# Mutating a minibinder against an alpha/beta hydrolase

Our target is an alpha/beta hydrolase from Actinomycetes.

Target sequence: MTEIPGHLRPFVLSPAELEPERTGSIDSYVPHGDGPFPAVVLLHGGPLPPDLRPTPRDWPVYRGYGALLASRGLVAAVVDHRLHVLQNADGVVLDYPTAAEDVTAAVDAVRADPRVDADRIVVWFFSGGGLLSADWLREPQAWLRGVALTYPALAPLPGWPVDPRFRPVEAVAGAVSRQVPIVLTRVGLEKPEIAETVARFLAAADAARRPVEIVDVPHGQHSFDVLDHTDESREAVQRMVAQVEKLLG

Starting binder sequence: SEEEEKEKEKIKEQVAQIKDLGDKDNPKVKKILEKYKSVDLDDEEERKEFLEELKKMVKELMIKKSMEDN

The predicted pose of the binder on its target:
């Protein structure tokens, strides 16, 4: 009896299939029509083994989000960034700094695409990729319309050696010249250590008077969008997409 | 020696990390923690071999947690 690995299970929604345009590490799902379109940059979780195949842009969840967002008139850029578990003489390295470089490069490439409206961009972080949001919360550019977070880790988990730069709780608590809008999917059956990081983040955001729009999935587990094939999950994904559309105007 | 003491300290650090990462009921975690009780850390060969085993376990546990979170 062979189970499909969780990350390869089907997306909870079935948008019309759309083949992306593959350029370097980016799969771009482009709506029909002439644009320019607003864009969403989808940033997978991790850290992952560097030899894991298929890589995240080929996972059903990210292909599904890509097709779904394109069906709504948005360019969706699914990025294979290098958030990897590496090892050196001193032990395990969680390569958030390289991933952060890849995210910046991908956003720059998306904004340079003439089919994309460079002033209407949302960055969307998933799971362990949530720690990458720290940079974007501290120093949001004027063209950034929002930061979306889905079942995110927002502080290092116990035993995870994460570079101090990647602390979304500290980033959201800090004084900034501009508060970028934040939308967050919170799952009710989340792993306790991840749920604790979300609670700390929300408390810090509240103390800093930074609104966070929350899409709750009360009976959802981590990765509910592939694991929990329920109406609750499908509705939550649609609500999150609607929130992202709202940010993009 | 200085290198020996650094390796012993690294072992303590990685054992603590395994306790943070591992499920308390994970049989591989239980086995390596039992081995820690009996390994001769003054023996260079046993010490270095155990340190490599710990590094491998930490990596495996991190990958497992990451894959469960995807």
């Amino acid at each position: 009896m062979t189970e499909i690995p969780g990350h390869l299970r089907p997306f909870v929604l079935s948008p019309a299939e759309l083949e992306p345009e593959r350029t370097g590490s980016i799969d771009s799902y482009v709506p029909h029509g002439d644009g320019p379109f607003p864009a969403v940059v989808l940033l997978h979780g991790g850290p992952l083994p560097p030899d894991l195949r298929p890589t995240p842009r080929d996972w059903p969840v990210y292909r599904g989000y890509g097709a779904l967002l394109a069906s709504r008139g948005l360019v969706a850029a699914v990025v294979d960034h290098r958030l990897h578990v590496l090892q050196n003489a001193d032990g395990v390295v969680l390569d958030y700094p390289t991933a952060a470089e890849d995210v910046t490069a991908a956003v720059d490439a998306v904004r340079a695409d003439p089919r994309v409206d460079a002033d209407r961009i949302v960055v969307w972080f998933f799971s362990g990729g949530g720690l990458l949001s720290a940079d974007w919360l501290r120093e949001p550019q004027a063209w950034l319309r929002g930061v979306a977070l889905t079942y995110p880790a927002l502080a290092p988990l116990p035993g995870w050696p994460v570079d101090p730069r990647f602390r979304p709780v500290e980033a959201v608590a800090g004084a900034v010249s501009r508060q970028v809008p934040i939308v967050l999917t919170r799952v009710g059956l989340e792993k306790p250590e991840i749920a604790e990081t979300v609670a700390r983040f929300l408390a810090a955001a509240d103390a800093a008077r930074r609104p966070v729009e929350i899409v709750d999935v009360p009976h959802g587990q981590h990765s509910f969008d592939v694991l929990d094939h329920t109406d609750e999950s499908r509705e939550a994904v649609q609500r999150m997409v609607a929130q992202v559309e709202k940010l993009l105007g | 020696s200085e290198e020996e003491e650094k390796e012993k300290e690294k072992i303590k650090e990685q054992v603590a990390q395994i306790k943070d990462l591992g499920d308390k009921d994970n049989p591989k975690v239980k086995k390596i923690l039992e081995k820690y009780k009996s390994v001769d850390l003054d023996d260079e060969e046993e010490r270095k071999e155990f340190l490599e085993e710990l590094k491998k376990m930490v990596k495996e546990l991190m990958i497992k947690k990451s894959m469960e979170d995807n």

Every structure here is a computed model, and every binding outcome is a prediction drawn from those models, with nothing measured.

Trial 1. Carrying Q17E and I63W, the binder is predicted to attach far less firmly than the starting design. Originally, Q17 in the binder's first helix hydrogen-bonds to the backbone of target G159, while I63 in its third helix rests against target P49 and V85. The mutant cannot be placed reliably, so we have no new contacts to inspect. Tryptophan may be too bulky, but either mutation could be responsible. The starting design remains the parent, our best design so far.

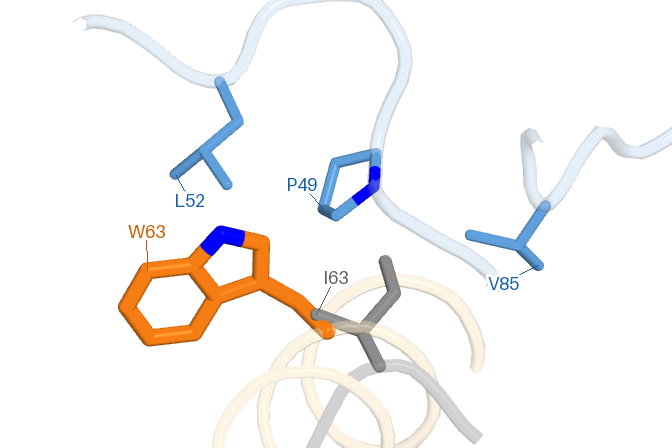
I63W beside target P49, L52 and V85, with the old side chain in gray, the new one in orange and target residues in blue. These views use one predicted model apiece and draw its polar contacts as dashes; only those that persist from model to model count as bonds in the text.

Trial 2. In the I63N variant, predicted recognition of the target is essentially intact. Asparagine only grazes target P49 and V85, where isoleucine sat snugly. Binder K65 also loses its salt bridge to target E193, and binder M67 trades target H7 for P49. A polar residue of similar size seems tolerable, but it offers no gain, so we keep I63.

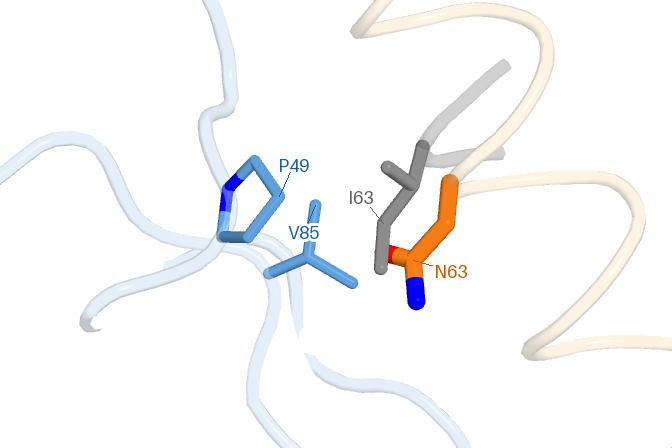
I63N with target P49 and V85.

Trial 3. With D20S and V58F, the modelled association seems to deteriorate. In the parent, D20 in the first helix lies against target P158, and V58 in the third meets target V92. The mutant has no dependable binding arrangement, and we cannot separate the effects of the shorter serine and the larger phenylalanine. Neither is kept.

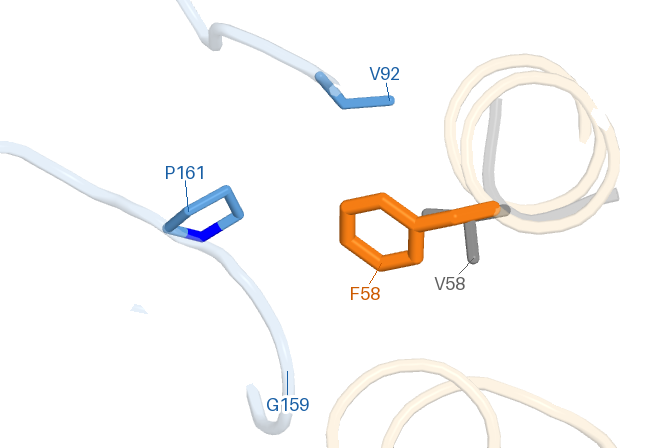
V58F with target V92, G159 and P161.

Trial 4. The E3D mutation spares predicted affinity for the target. Neither acid makes lasting contact with the target from this spot early in the first helix, which probably explains why shortening the side chain matters so little. The parent stays.

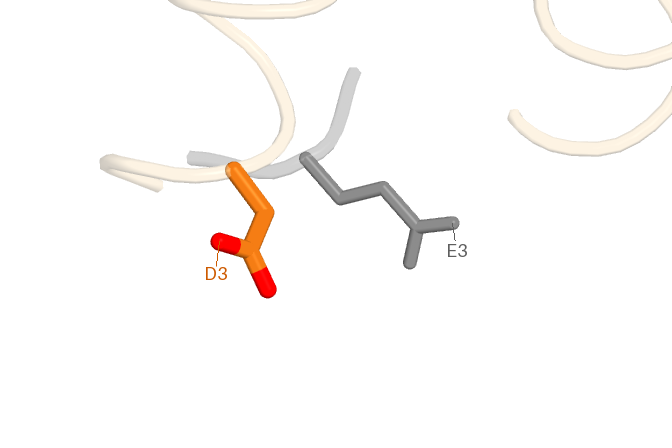
E3D, with no target residue near enough to draw.

Trial 5. Carrying V58M, the binder is expected to hold the target less firmly. Valine sits against target V92, whereas the methionine variant gives no trustworthy placement. This time position 58 changes alone, so we can infer that being hydrophobic is not enough here and that a compact shape may matter. V58 stays.

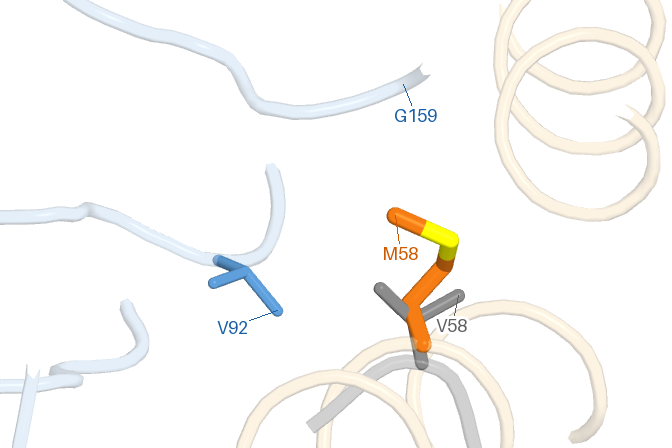
V58M with target V92 and G159.

Trial 6. In the Q17W variant, computed recognition is poorer. The parent's glutamine both touches target G159 and hydrogen-bonds to its backbone. With tryptophan, the binder's position becomes uncertain. Perhaps a large, rigid ring cannot approach this target loop as a slender amide does. We retain Q17.

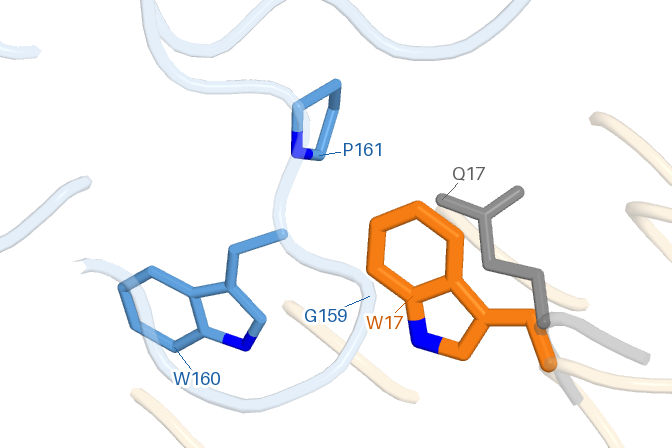
Q17W with target G159, W160 and P161.

Trial 7. With I63A, the predicted association seems to weaken. Alanine has little of the side chain that reaches target P49 and V85, and no reliable complex emerges. Recall that asparagine is tolerated here, so adequate size may count for more than strict hydrophobicity. The parent is unchanged.

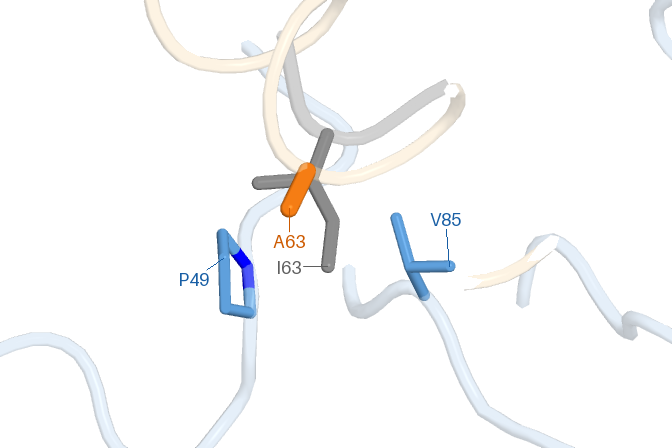
I63A with target P49 and V85.

Trial 8. Together, the M62L and D69N mutations boost predicted affinity. Both lie in the third helix. Leucine occupies the same hydrophobic patch as methionine, formed by target V92, L94, W160 and P161. Asparagine gives up the salt bridge to target K191 while still touching it, and its backbone keeps a hydrogen bond to target H222 but loses that to S127. Elsewhere, binder K55 loses its bond to target Q87, and binder M67 leaves target H7. These contacts do not explain the gain, and we cannot credit either mutation alone. Both enter the new parent.

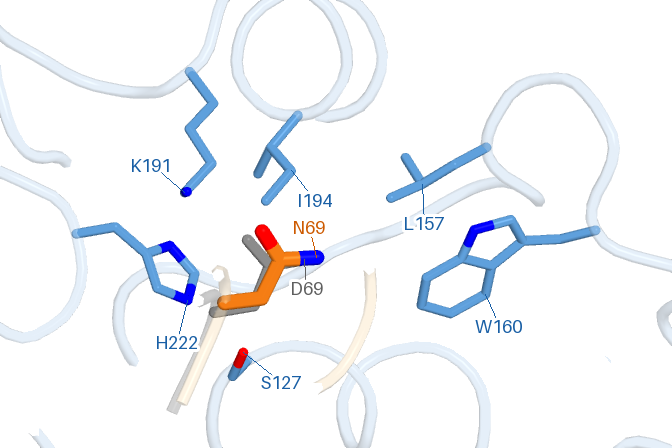
D69N with target S127, W160, K191 and H222 among its neighbors.

Trial 9. Carrying S66G, the binder is predicted to attach more firmly. Serine, late in the third helix, hydrogen-bonds to the backbone of target P47, whereas glycine merely brushes target G46, P47 and L48. Now consider the neighbors: binder K65 gains contact with target W160, M67 returns to target H7, and N69 forms a backbone-to-backbone hydrogen bond with target G128. Glycine usually destabilizes a helix, but here its smallness or flexibility may let the end of the chain settle against the target. We carry G66 forward.

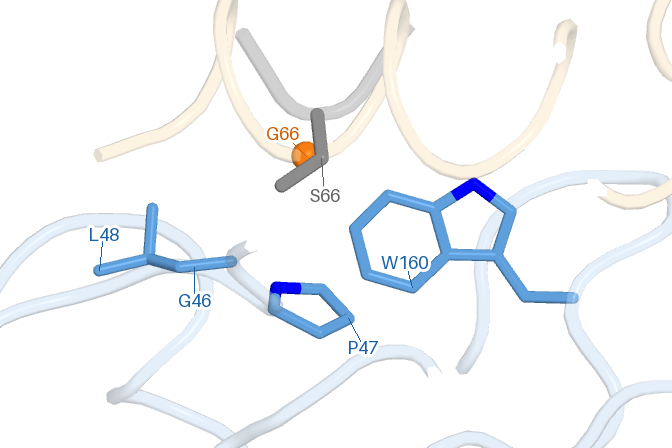
S66G with target G46, P47, L48 and W160.

Trial 10. In the M67E variant, modelled recognition is poorer. Methionine, near the end of the third helix, nestles against target H7, P49 and L52, while glutamate only skims target P47 and P49. This largely nonpolar surface probably offers a charged group little in return for shedding water. We keep M67.

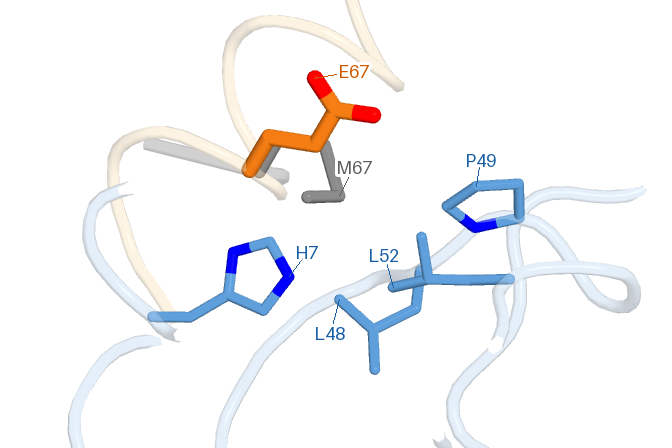
M67E with target H7, L48, P49 and L52.

Trial 11. With N70S, the computed association seems to improve. This is the binder's last residue, just beyond the helix. Both versions lean on target W59 and hydrogen-bond through their backbone to target Y62, but serine exchanges a backbone bond to target S127 for one to the backbone of target G45. A smaller side chain may let the terminus seat itself better. S70 joins the parent.

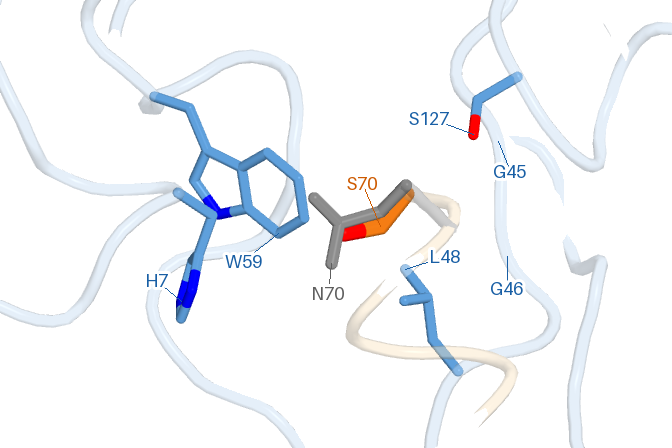
N70S with nearby target residues, including G45, W59 and S127.

Trial 12. The K59F mutation leaves predicted affinity about where it is. Lysine in the third helix already contacts target Q87 and V92, and phenylalanine adds target V85. Binder K55 also rearranges, touching target Q87 and G91 and moving its hydrogen bond from the backbone of target A89 to that of N88. So extra contact need not bring a predicted benefit, and K59 stays.

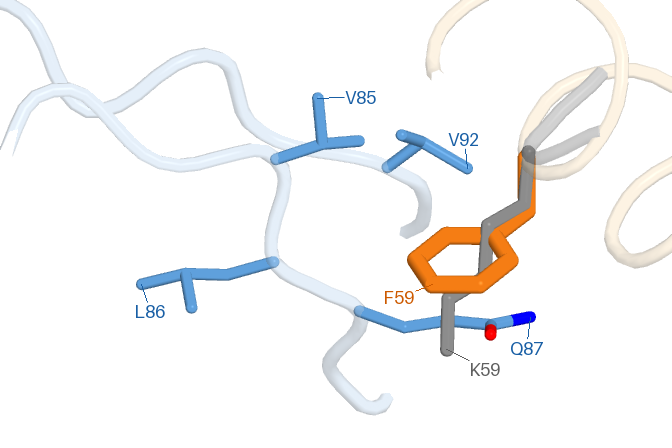
K59F with target V85, L86, Q87 and V92.

Trial 13. Carrying D20S and L62F, the binder is expected to attach less firmly. Phenylalanine keeps leucine's partners and also reaches target G159, while serine hardly meets target P158, where aspartate rested. Meanwhile, binder Q17 and L21 lose their hold on target G159. The ring may be displacing the first helix, but D20S, never tested alone, could also contribute. We keep neither.

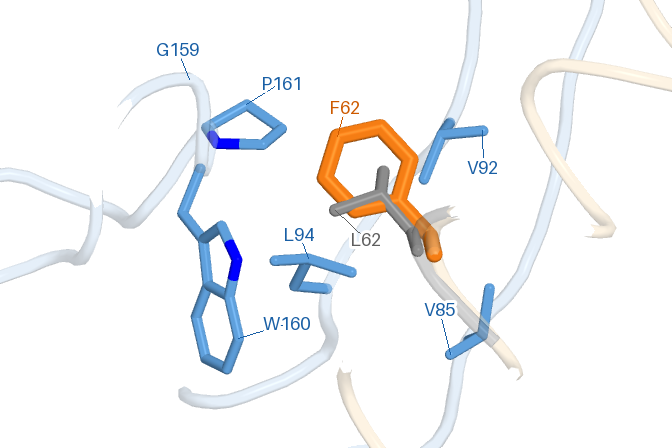
L62F with target V85, V92, L94, G159, W160 and P161.

Trial 14. In the D42S variant, predicted recognition is about the same. This binder loop position has no persistent target contact before or after, so its charge seems to matter little to the interface. The parent stands.

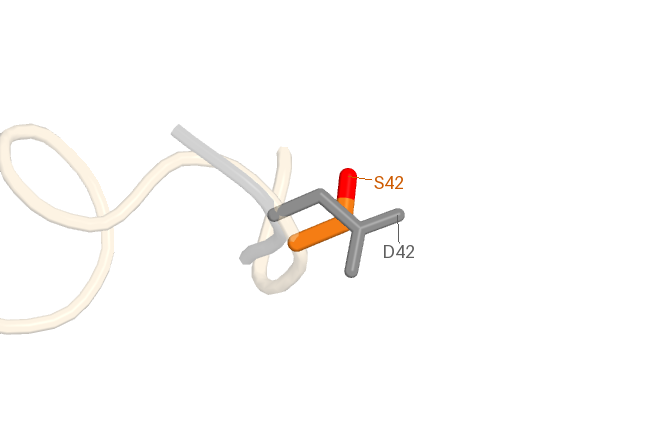
D42S, with no target residue close enough to show.

Trial 15. With Q17V and K56G, the modelled association seems to deteriorate. Valine still touches target G159, but its side chain cannot make glutamine's hydrogen bond. Binder position 56 has no stable target contact either way, though glycine could loosen the third helix. Either effect might explain the decline, and both mutations are dropped.

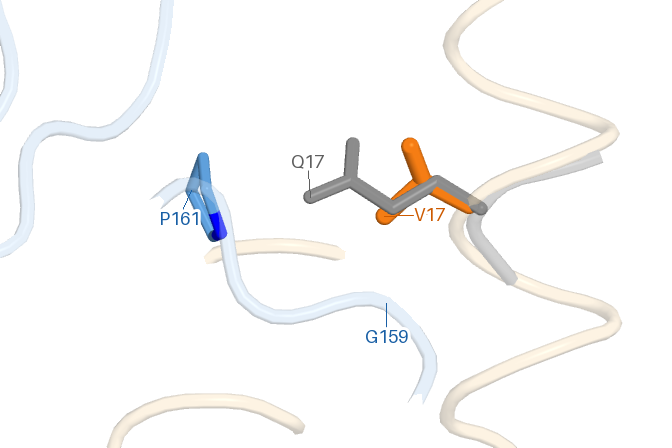
Q17V with target G159 and P161.

That leaves the design from trial 11 as the best overall. It carries M62L, S66G, D69N and N70S, its interface is modelled with confidence, and it is predicted to bind far better than the starting design.

Final binder sequence: SEEEEKEKEKIKEQVAQIKDLGDKDNPKVKKILEKYKSVDLDDEEERKEFLEELKKMVKELLIKKGMENS

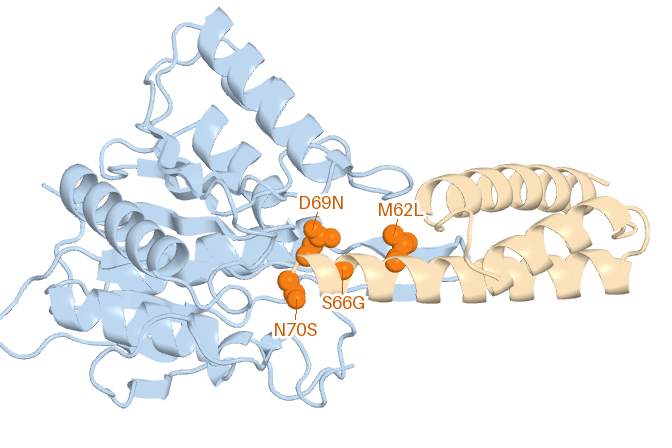
The whole final complex, with the target in pale blue, the binder in pale orange and side chains that differ from the start as orange spheres.

So what does this target want from a binder? Along the third helix, the predictions favor hydrophobic side chains of moderate size: compact V58 against target V92, L62 against target V92, L94, W160 and P161, I63 against target P49 and V85, and M67 against target H7, P49 and L52. Position 63 also tolerates asparagine. In the first helix, they favor glutamine at 17, hydrogen-bonded to the backbone of target G159, with binder D20 and L21 resting on the same target loop.

At the binder's tail, the predictions favor small residues, glycine at 66 and serine at 70. In the final model, the backbone of binder residues 68 to 70 hydrogen-bonds to target G45, G46, Y62, S127, G128 and K191, while binder K65 pairs with target E193. Neutral N69 is favored together with L62, though their separate contributions are unknown.

The predictions argue against tryptophan at 17, methionine at 58, alanine at 63 and glutamate at 67. Aromatic rings at 58, 62 and 63 also deserve caution, although each is tested only alongside another mutation.